# Mutating a minibinder against an ABC transporter substrate-binding protein

The binder covers a surface of an ABC transporter substrate-binding protein from Parvibaculum where helices present aromatic and aliphatic side chains, bordered by strands and by loops bearing polar and charged groups. All structures and binding outcomes here are computer predictions, not measurements.

Target sequence: MRFGRWFWALWAVPAMVFWAATPAAAHPHVWIDMKVGIVTNADRQLEALRIHWTFDEFYSAFALDGIKKDENGHYPQKVLDELAQVNLTNLKEVDFFTEITANGKKLALAAAKDPESSWNEKQGRLTLTFTLPLKTPHAAPVQFRIYDPSYYISIDYPEKGRGIEFLNGPHRDCKISVVTPDVENVWLNLPEAAFTGNNATVGQGFGAHFASTATLACKKG

Starting binder, 91 residues: MRLDRYRRVHVYYADSEDDFLRFRPEHPDEGRGLLIVVDGDDYRVYPLSDDGELVSQEFDSEDDLDRFLDNLFFLFPPDDDTDVYVFIVDR

Here is the predicted structure of the unmutated complex.
């Protein structure tokens, strides 16, 4: 009881410190390992991405907290399916962190579909998988980036960019290339705003500096 | 710390971090549970789980903690049965 009154005083002090905040604190607290499947139509146009996100151990544990496993250590698939539906609903508000472009122009996305979640007991990690179609399929070349603009969530291809493959549809004379920024070089070349305390400017578009760019290119047939 | 967004918040005070291990609530319900440990300027967050797995990150400020919780709840929203426990270490 001797410290209850002092607790309220401590809350006032931290608030004043944030008025001098530094951009150096802007780093990810959430990690997602990503794989992407390319879906093409009969004309080798990009039709959809099949996105796989494996959440870090903390997010995975929280997502399934309070859910009882069966006697074999498995979560009920119905529960995992319901969680995947909630994830898609909420991720729609941020366009699933996905930008797809062609000729420097952003392509419109259609409604995400076929959500699926799975649990890896050995790793303690949850994977969300879903299909993200283009509103209109588009001929190559097409680029895509999947990233959190605030860089609070790090979304990476953990196998040095080898997490993208052709999933469905014809891809004769097509290839996928990935350019991944060197994180150390990104930090060395950050805009002055990242060091002058303009968190709103740093947060908006900041994550783009860390984003991998995937390119689908096809030879004309 | 933005506790007004939760329906079920429980606050405990202790002399040391070790006390939270003795007072950590049993998590008997099906809902999500969250434990926040505050020790000076250090914040830690744990999910309350019957699985016994303890996974946490540490934060150096209340604002970093609040941003973490905002992103966590964006992906995995709390419901009316979510219990938030705040364990304050007074050194």
């Amino acid at each position: 009881m001797r410290f209850g009154r002092w607790f309220w005083a401590l809350w006032a002090v931290p608030a004043m410190v944030f008025w001098a905040a530094t951009p150096a604190a802007a780093h990810p607290h959430v990690w997602i390992d990503m794989k992407v499947g390319i879906v093409t139509n009969a004309d080798r146009q990009l039709e959809a991405l099949r996105i796989h996100w494996t959440f870090d151990e903390f997010y995975s544990a929280f997502a399934l907290d309070g859910i009882k496993k069966d006697e074999n250590g498995h979560y009920p698939q119905k529960v995992l399916d319901e969680l995947a539906q909630v994830n898609l609903t909420n991720l729609k508000e941020v366009d699933f962190f996905t930008e797809i472009t062609a000729n420097g122009k952003k392509l419109a996305l259609a409604a995400a579909k076929d959500p699926e979640s799975s649990w890896n007991e050995k790793q303690g990690r949850l994977t969300l998988t879903f299909t993200l179609p283009l509103k209109t399929p588009h001929a190559a070349p097409v680029q895509f980036r999947i990233y959190d603009p605030s860089y609070y969530i790090s979304i990476d291809y953990p196998e040095k960019g080898r997490g993208i493959e052709f999933l469905n549809g014809p891809h004769r004379d097509c290839k996928i290339s990935v350019v991944t920024p060197d994180v150390e070089n990104v930090w060395l070349n950050l805009p002055e705003a990242a060091f002058t305390g303009n968190n709103a400017t740093v947060g908006q578009g900041f994550g783009a500096h860390f984003a991998s760019t995937a390119t689908l290119a096809c030879k004309k047939g | 710390m933005r506790l007004d967004r939760y329906r079920r918040v429980h606050v405990y005070y202790a002399d040391s971090e070790d006390d939270f291990l003795r007072f950590r609530p049993e998590h008997p319900d099906e809902g999500r549970g969250l434990l926040i440990v505050v020790d000076g300027d250090d914040y830690r967050v744990y999910p309350l789980s019957d699985d016994g797995e303890l996974v946490s990150q540490e934060f150096d400020s209340e604002d970093d903690l609040d941003r973490f919780l905002d992103n966590l709840f964006f992906l995995f929203p709390p419901d009316d049965d979510t219990d938030v426990y705040v364990f304050i270490v007074d050194r």

1. The first mutant is M1L+R32L+D90N. Binder Arg32, on strand 2, hydrogen-bonds to the backbone of target Phe62 and Ala63, while Met1 and Asp90 make no lasting contact. The mutant is predicted to bind worse than the start. Leu32 still rests against target Phe62 and Asp65, but its side chain cannot donate hydrogen bonds, which probably explains the setback.

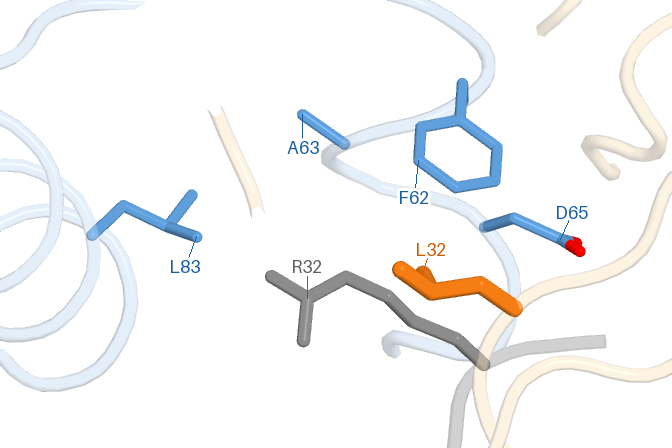
R32L near target Phe62, Ala63 and Asp65, with the old side chain gray, the new one orange and target residues blue. Only one of the repeated predictions is pictured each time, with dashes for its possible hydrogen bonds; some don't hold up in repeat predictions, and the text doesn't count them.

2. In H27T+N71M, binder His27 is a loop residue clear of the target, and Asn71, on helix 2, lies against target Tyr152. Predicted binding is worse. Thr27 grazes target Asp65 and Met71 adds target Ile153, while binder Phe76 loses target Leu83. These contacts offer no clear explanation.

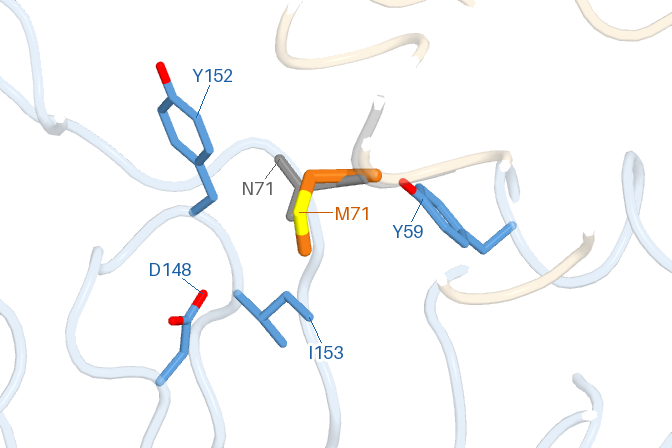
N71M with target Tyr59, Tyr152 and Ile153.

3. Y43F+Q57L+F76Y changes two binder strand residues, Tyr43 away from the target and Gln57 brushing it, plus loop residue Phe76, which sits among target Phe55, Tyr59, Phe62, Ala63, Leu83 and Leu126. This mutant is predicted to bind far worse. It has no reliable pose, so one can only suspect that a hydroxyl suits that greasy pocket poorly.

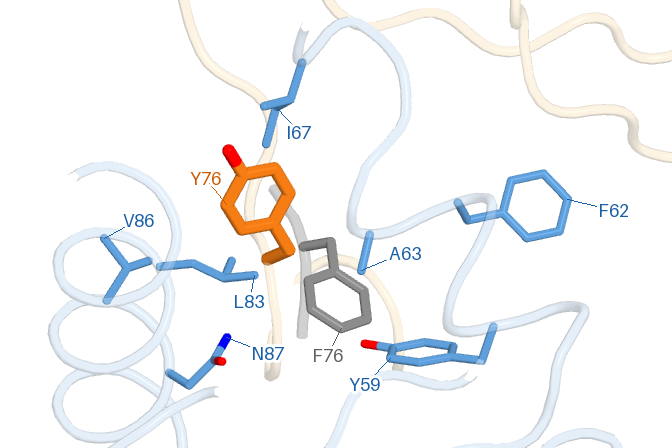
F76Y among target Tyr59, Phe62, Ala63 and Leu83.

4. Next comes V45W+S61L+D90A. Of these binder residues only Val45, on strand 3, holds a contact, with target Phe58. The prediction is far worse binding, with no dependable placement on the target. Tryptophan may be too bulky beside Phe58, though its effect is not isolated.

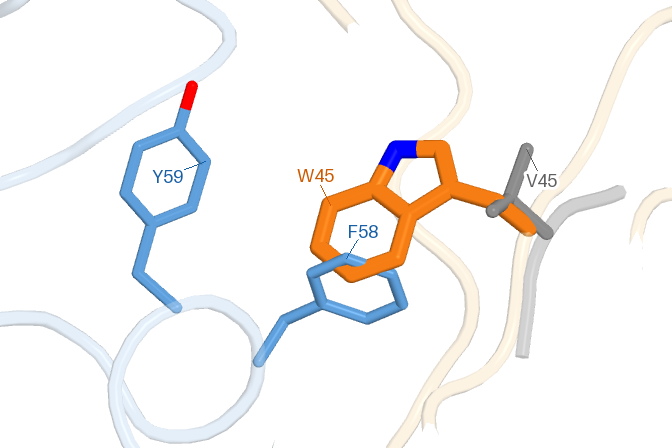
V45W laid onto the earlier pose, with target Phe58 and Tyr59.

5. R67D+N71T alters two residues of binder helix 2 that both lean on target Tyr152. The pair is predicted to bind far better and becomes the best design so far. The pose shifts: Asp67 keeps Tyr152, meets target His29 and hydrogen-bonds to target Asn198, while Thr71 adds target Val30 and Ile153. Binder Asp64 also gains a hydrogen bond to target His27. Shorter side chains may let the helix settle closer, but the two mutations share the credit.

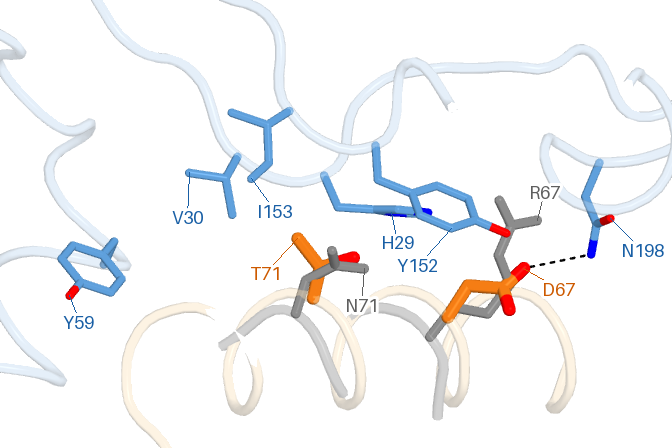
R67D and N71T with target His29, Val30, Tyr152, Ile153 and Asn198.

6. Building on that pair comes P47I+D50S+F76A. Binder Pro47, on strand 3, covers target Phe58, Ala61 and Phe62; Asp50 is free in a loop; and Phe76 now touches target Tyr59, Phe62, Leu83 and Val86. The mutant is predicted to bind better, and all three mutations join the best design so far. Ile47 extends to target Asp65, Ser50 hydrogen-bonds to target Lys69 and Tyr75, and Ala76 keeps only Tyr59 and Phe62. The added packing and hydrogen bonds may outweigh the lost ring.

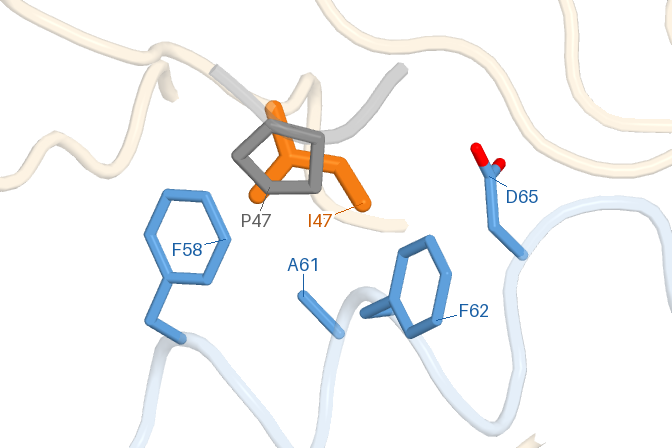
P47I with target Phe58, Ala61, Phe62 and Asp65.

7. S56Y+D64N replaces binder Ser56, which skims target Phe58 from strand 4, and Asp64, the helix 2 partner of target His27. Binding is predicted to be far worse. Tyr56 gains nothing, Asn64 loses the hydrogen bond, and the salt bridge from binder Arg24 to target Asp65 disappears. His27 may prefer a charged acceptor to a neutral amide.

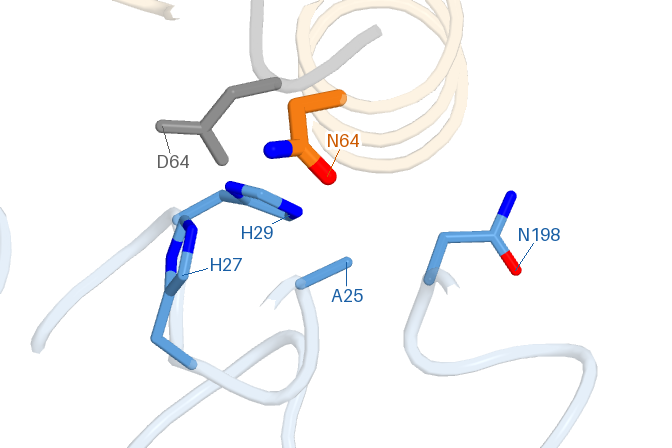
D64N near target His27, His29 and Asn198.

8. R32K+L34M changes binder strand 2, where Arg32 bonds to the backbone of target Phe62 and Ala63, and Leu34 nestles against target Phe58 and Phe62. The mutant is expected to bind far worse. Lys32 loses both hydrogen bonds, and Met34 keeps only Phe58. Since leucine also lost these bonds, arginine's branched, hydrogen-bonding tip seems to matter beyond its charge.

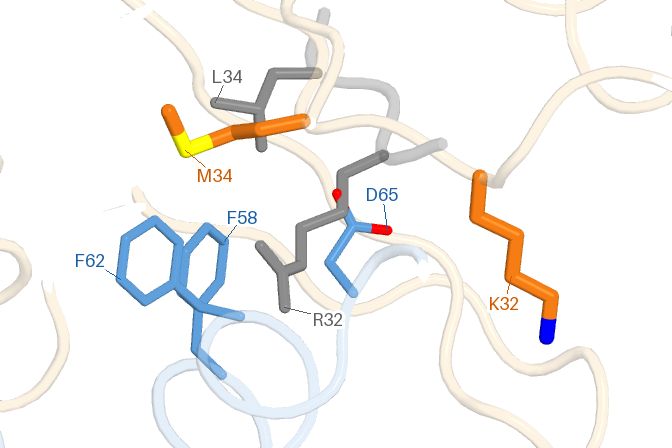
R32K and L34M with target Phe58, Phe62 and Asp65, the old binder laid onto the new pose.

9. R24H+D29I concerns two salt bridges, from Arg24 on binder helix 1 to target Asp65, and from Asp29 in a binder loop to target Lys68. The prediction is worse binding. Neither new residue keeps a stable contact, suggesting that this charged target loop favors complementary charges.

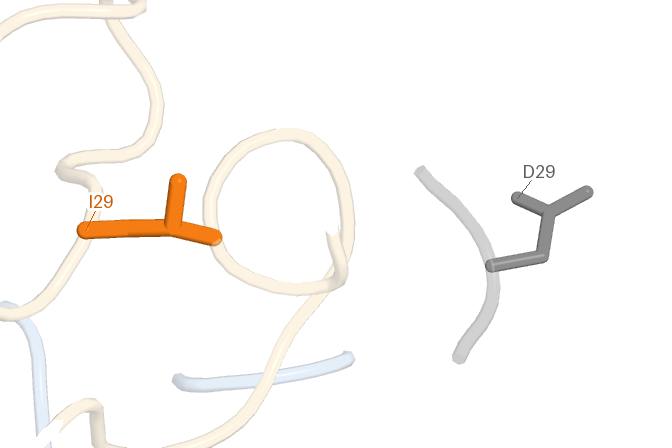
D29I, the old binder laid onto the new pose, with no target residue near enough to draw.

10. In D67Y+L72M+A76Y, binder Asp67 starts out bonded to target Asn198, Leu72 on helix 2 spans target Phe58, Tyr59 and Phe62, and Ala76 touches the last two. Predicted binding is far worse. Tyr76 reaches deeper and hydrogen-bonds to target Asn87, but Tyr67 loses Asn198, Met72 loses Phe58, and binder Thr71 and Leu75 leave target Val30. The larger side chains may unseat the helix.

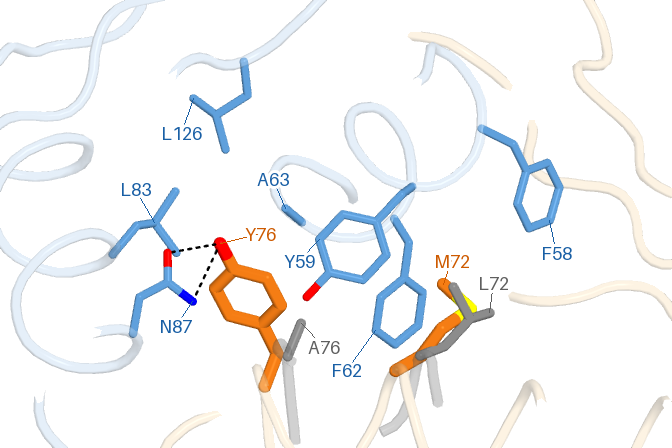
L72M and A76Y with target Phe58, Tyr59, Phe62 and Asn87.

11. D64Q+T71W+A76Y replaces binder Asp64, bonded to target His27; Thr71, against target Val30 and Ile153; and Ala76, against target Tyr59 and Phe62. This mutant is predicted to bind far worse. Gln64 loses His27, Trp71 trades Val30 for target Phe97 and Tyr152, and Tyr76 again bonds to target Asn87. Binder Leu75 loses Val30, Ile153 and its backbone bond to Asn87, so the new ring contacts seem to come at the expense of the existing fit.

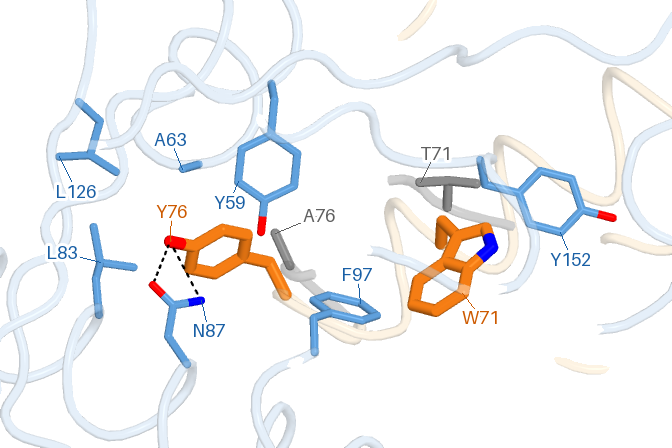
T71W and A76Y with target Tyr59, Asn87, Phe97 and Tyr152.

12. G31L+G33E adds side chains to two binder glycines. Gly31, in a loop, grazes target Asp65 and Gly66, and Gly33, on strand 2, makes a backbone hydrogen bond to Asp65. Far worse binding is predicted. Glu33 keeps that bond and Leu31 still grazes Asp65, but the pose moves and the salt bridges or packing of binder Arg24 and Asp29 are disrupted. Crowding, or repulsion between Glu33 and Asp65, could be responsible.

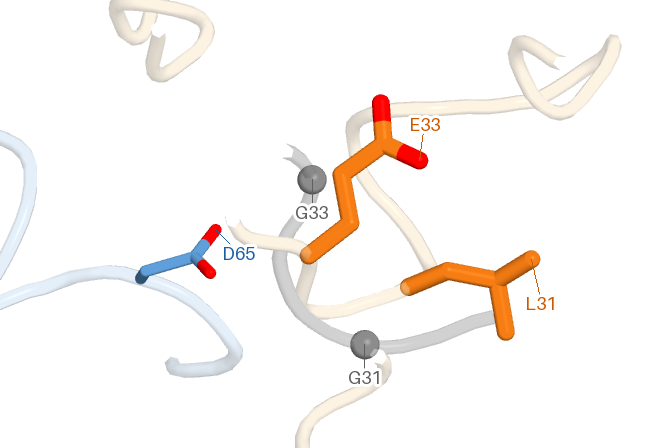
G31L and G33E with target Asp65, the old binder laid onto the new pose.

13. R24P+D67F replaces binder Arg24, paired with target Asp65, and Asp67, which touches target Tyr152 and bonds to Asn198. The mutant is predicted to bind worse. In a shifted pose, Pro24 has no lasting contact and Phe67 keeps only Tyr152. Ring packing apparently cannot make up for the two polar links, and proline may also strain helix 1.

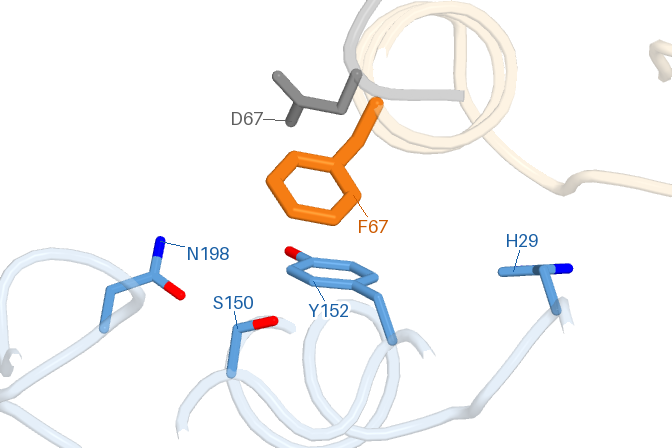
D67F with target His29, Tyr152 and Asn198.

14. L34K+F73I changes two binder residues that meet target Phe62: Leu34, which also touches target Phe58, and Phe73 on helix 2. Binding is expected to be far worse. Lys34 gains a salt bridge to target Asp65 and a bond to the Phe62 backbone, but loses Phe58, and Ile73 hardly reaches Phe62. The pose shifts and binder Arg24 and Arg32 lose polar links, so lysine may simply compete with them while the hydrophobic cover thins.

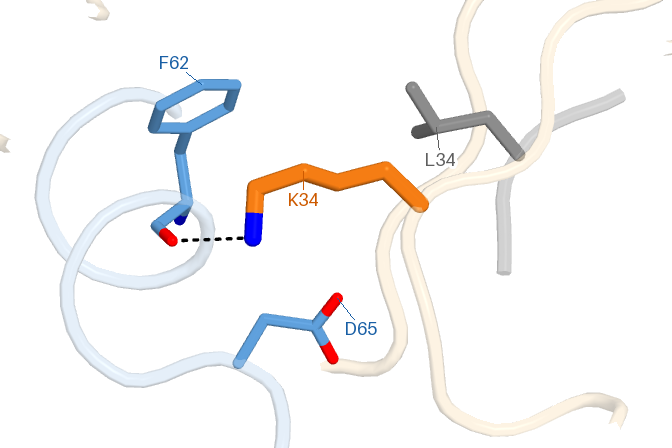
L34K with target Phe62 and Asp65, the old binder laid onto the new pose.

15. I47P+D67R+A76Y restores two starting residues and puts tyrosine at 76. Binder Ile47 spans target Phe58, Ala61, Phe62 and Asp65, Asp67 bonds to target Asn198, and Ala76 touches target Tyr59 and Phe62. Predicted binding is worse. Pro47 loses Asp65, Arg67 loses Asn198, and Tyr76 reaches further but gives up Phe62. Binder Arg32 also loses its backbone partners, so the cost is probably spread over several sites.

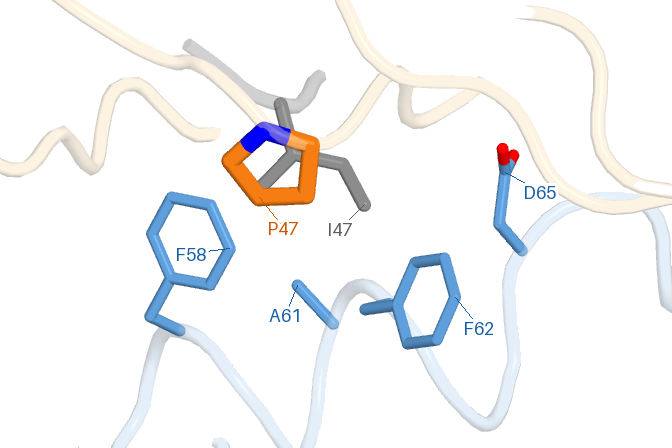
I47P with target Phe58, Ala61, Phe62 and Asp65.

The best design overall is mutant 6, carrying P47I+D50S+R67D+N71T+F76A. It has a confidently modelled interface and is predicted to bind far better than the start.

Final sequence: MRLDRYRRVHVYYADSEDDFLRFRPEHPDEGRGLLIVVDGDDYRVYILSSDGELVSQEFDSEDDLDDFLDTLFFLAPPDDDTDVYVFIVDR

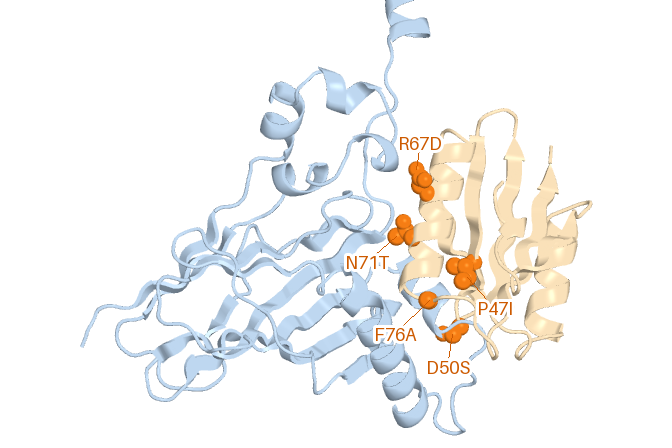
The final complex, with the target pale blue, the binder pale orange and side chains that differ from the start as orange spheres.

What does this target want? Mutations always came in groups, so preferences at single positions are inferences. The predictions favor a hydrophobic center, with binder Leu34, Val45, Ile47, Leu72 and Phe73 covering target Phe58, Tyr59 and Phe62. Along helix 2 they favor acidic side chains at 64 and 67, facing target His27 and Asn198, and a compact threonine at 71 against target Val30 and Ile153. Binder Phe74 and Leu75, never varied, add packing and backbone bonds to target Asn90 and Asn87, and a small alanine suffices at 76.

At the rim, the predictions favor binder Arg32 against the backbone of target Phe62 and Ala63, Arg24 opposite target Asp65, Asp29 opposite target Lys68, Ser50 near target Lys69 and Tyr75, and glycines at 31 and 33. They disfavor amides at 64, lysine or methionine at 34, and large rings at 45, 67 and 71. Every mutant with tyrosine at 76 is predicted to bind worse, even where that ring makes new contacts.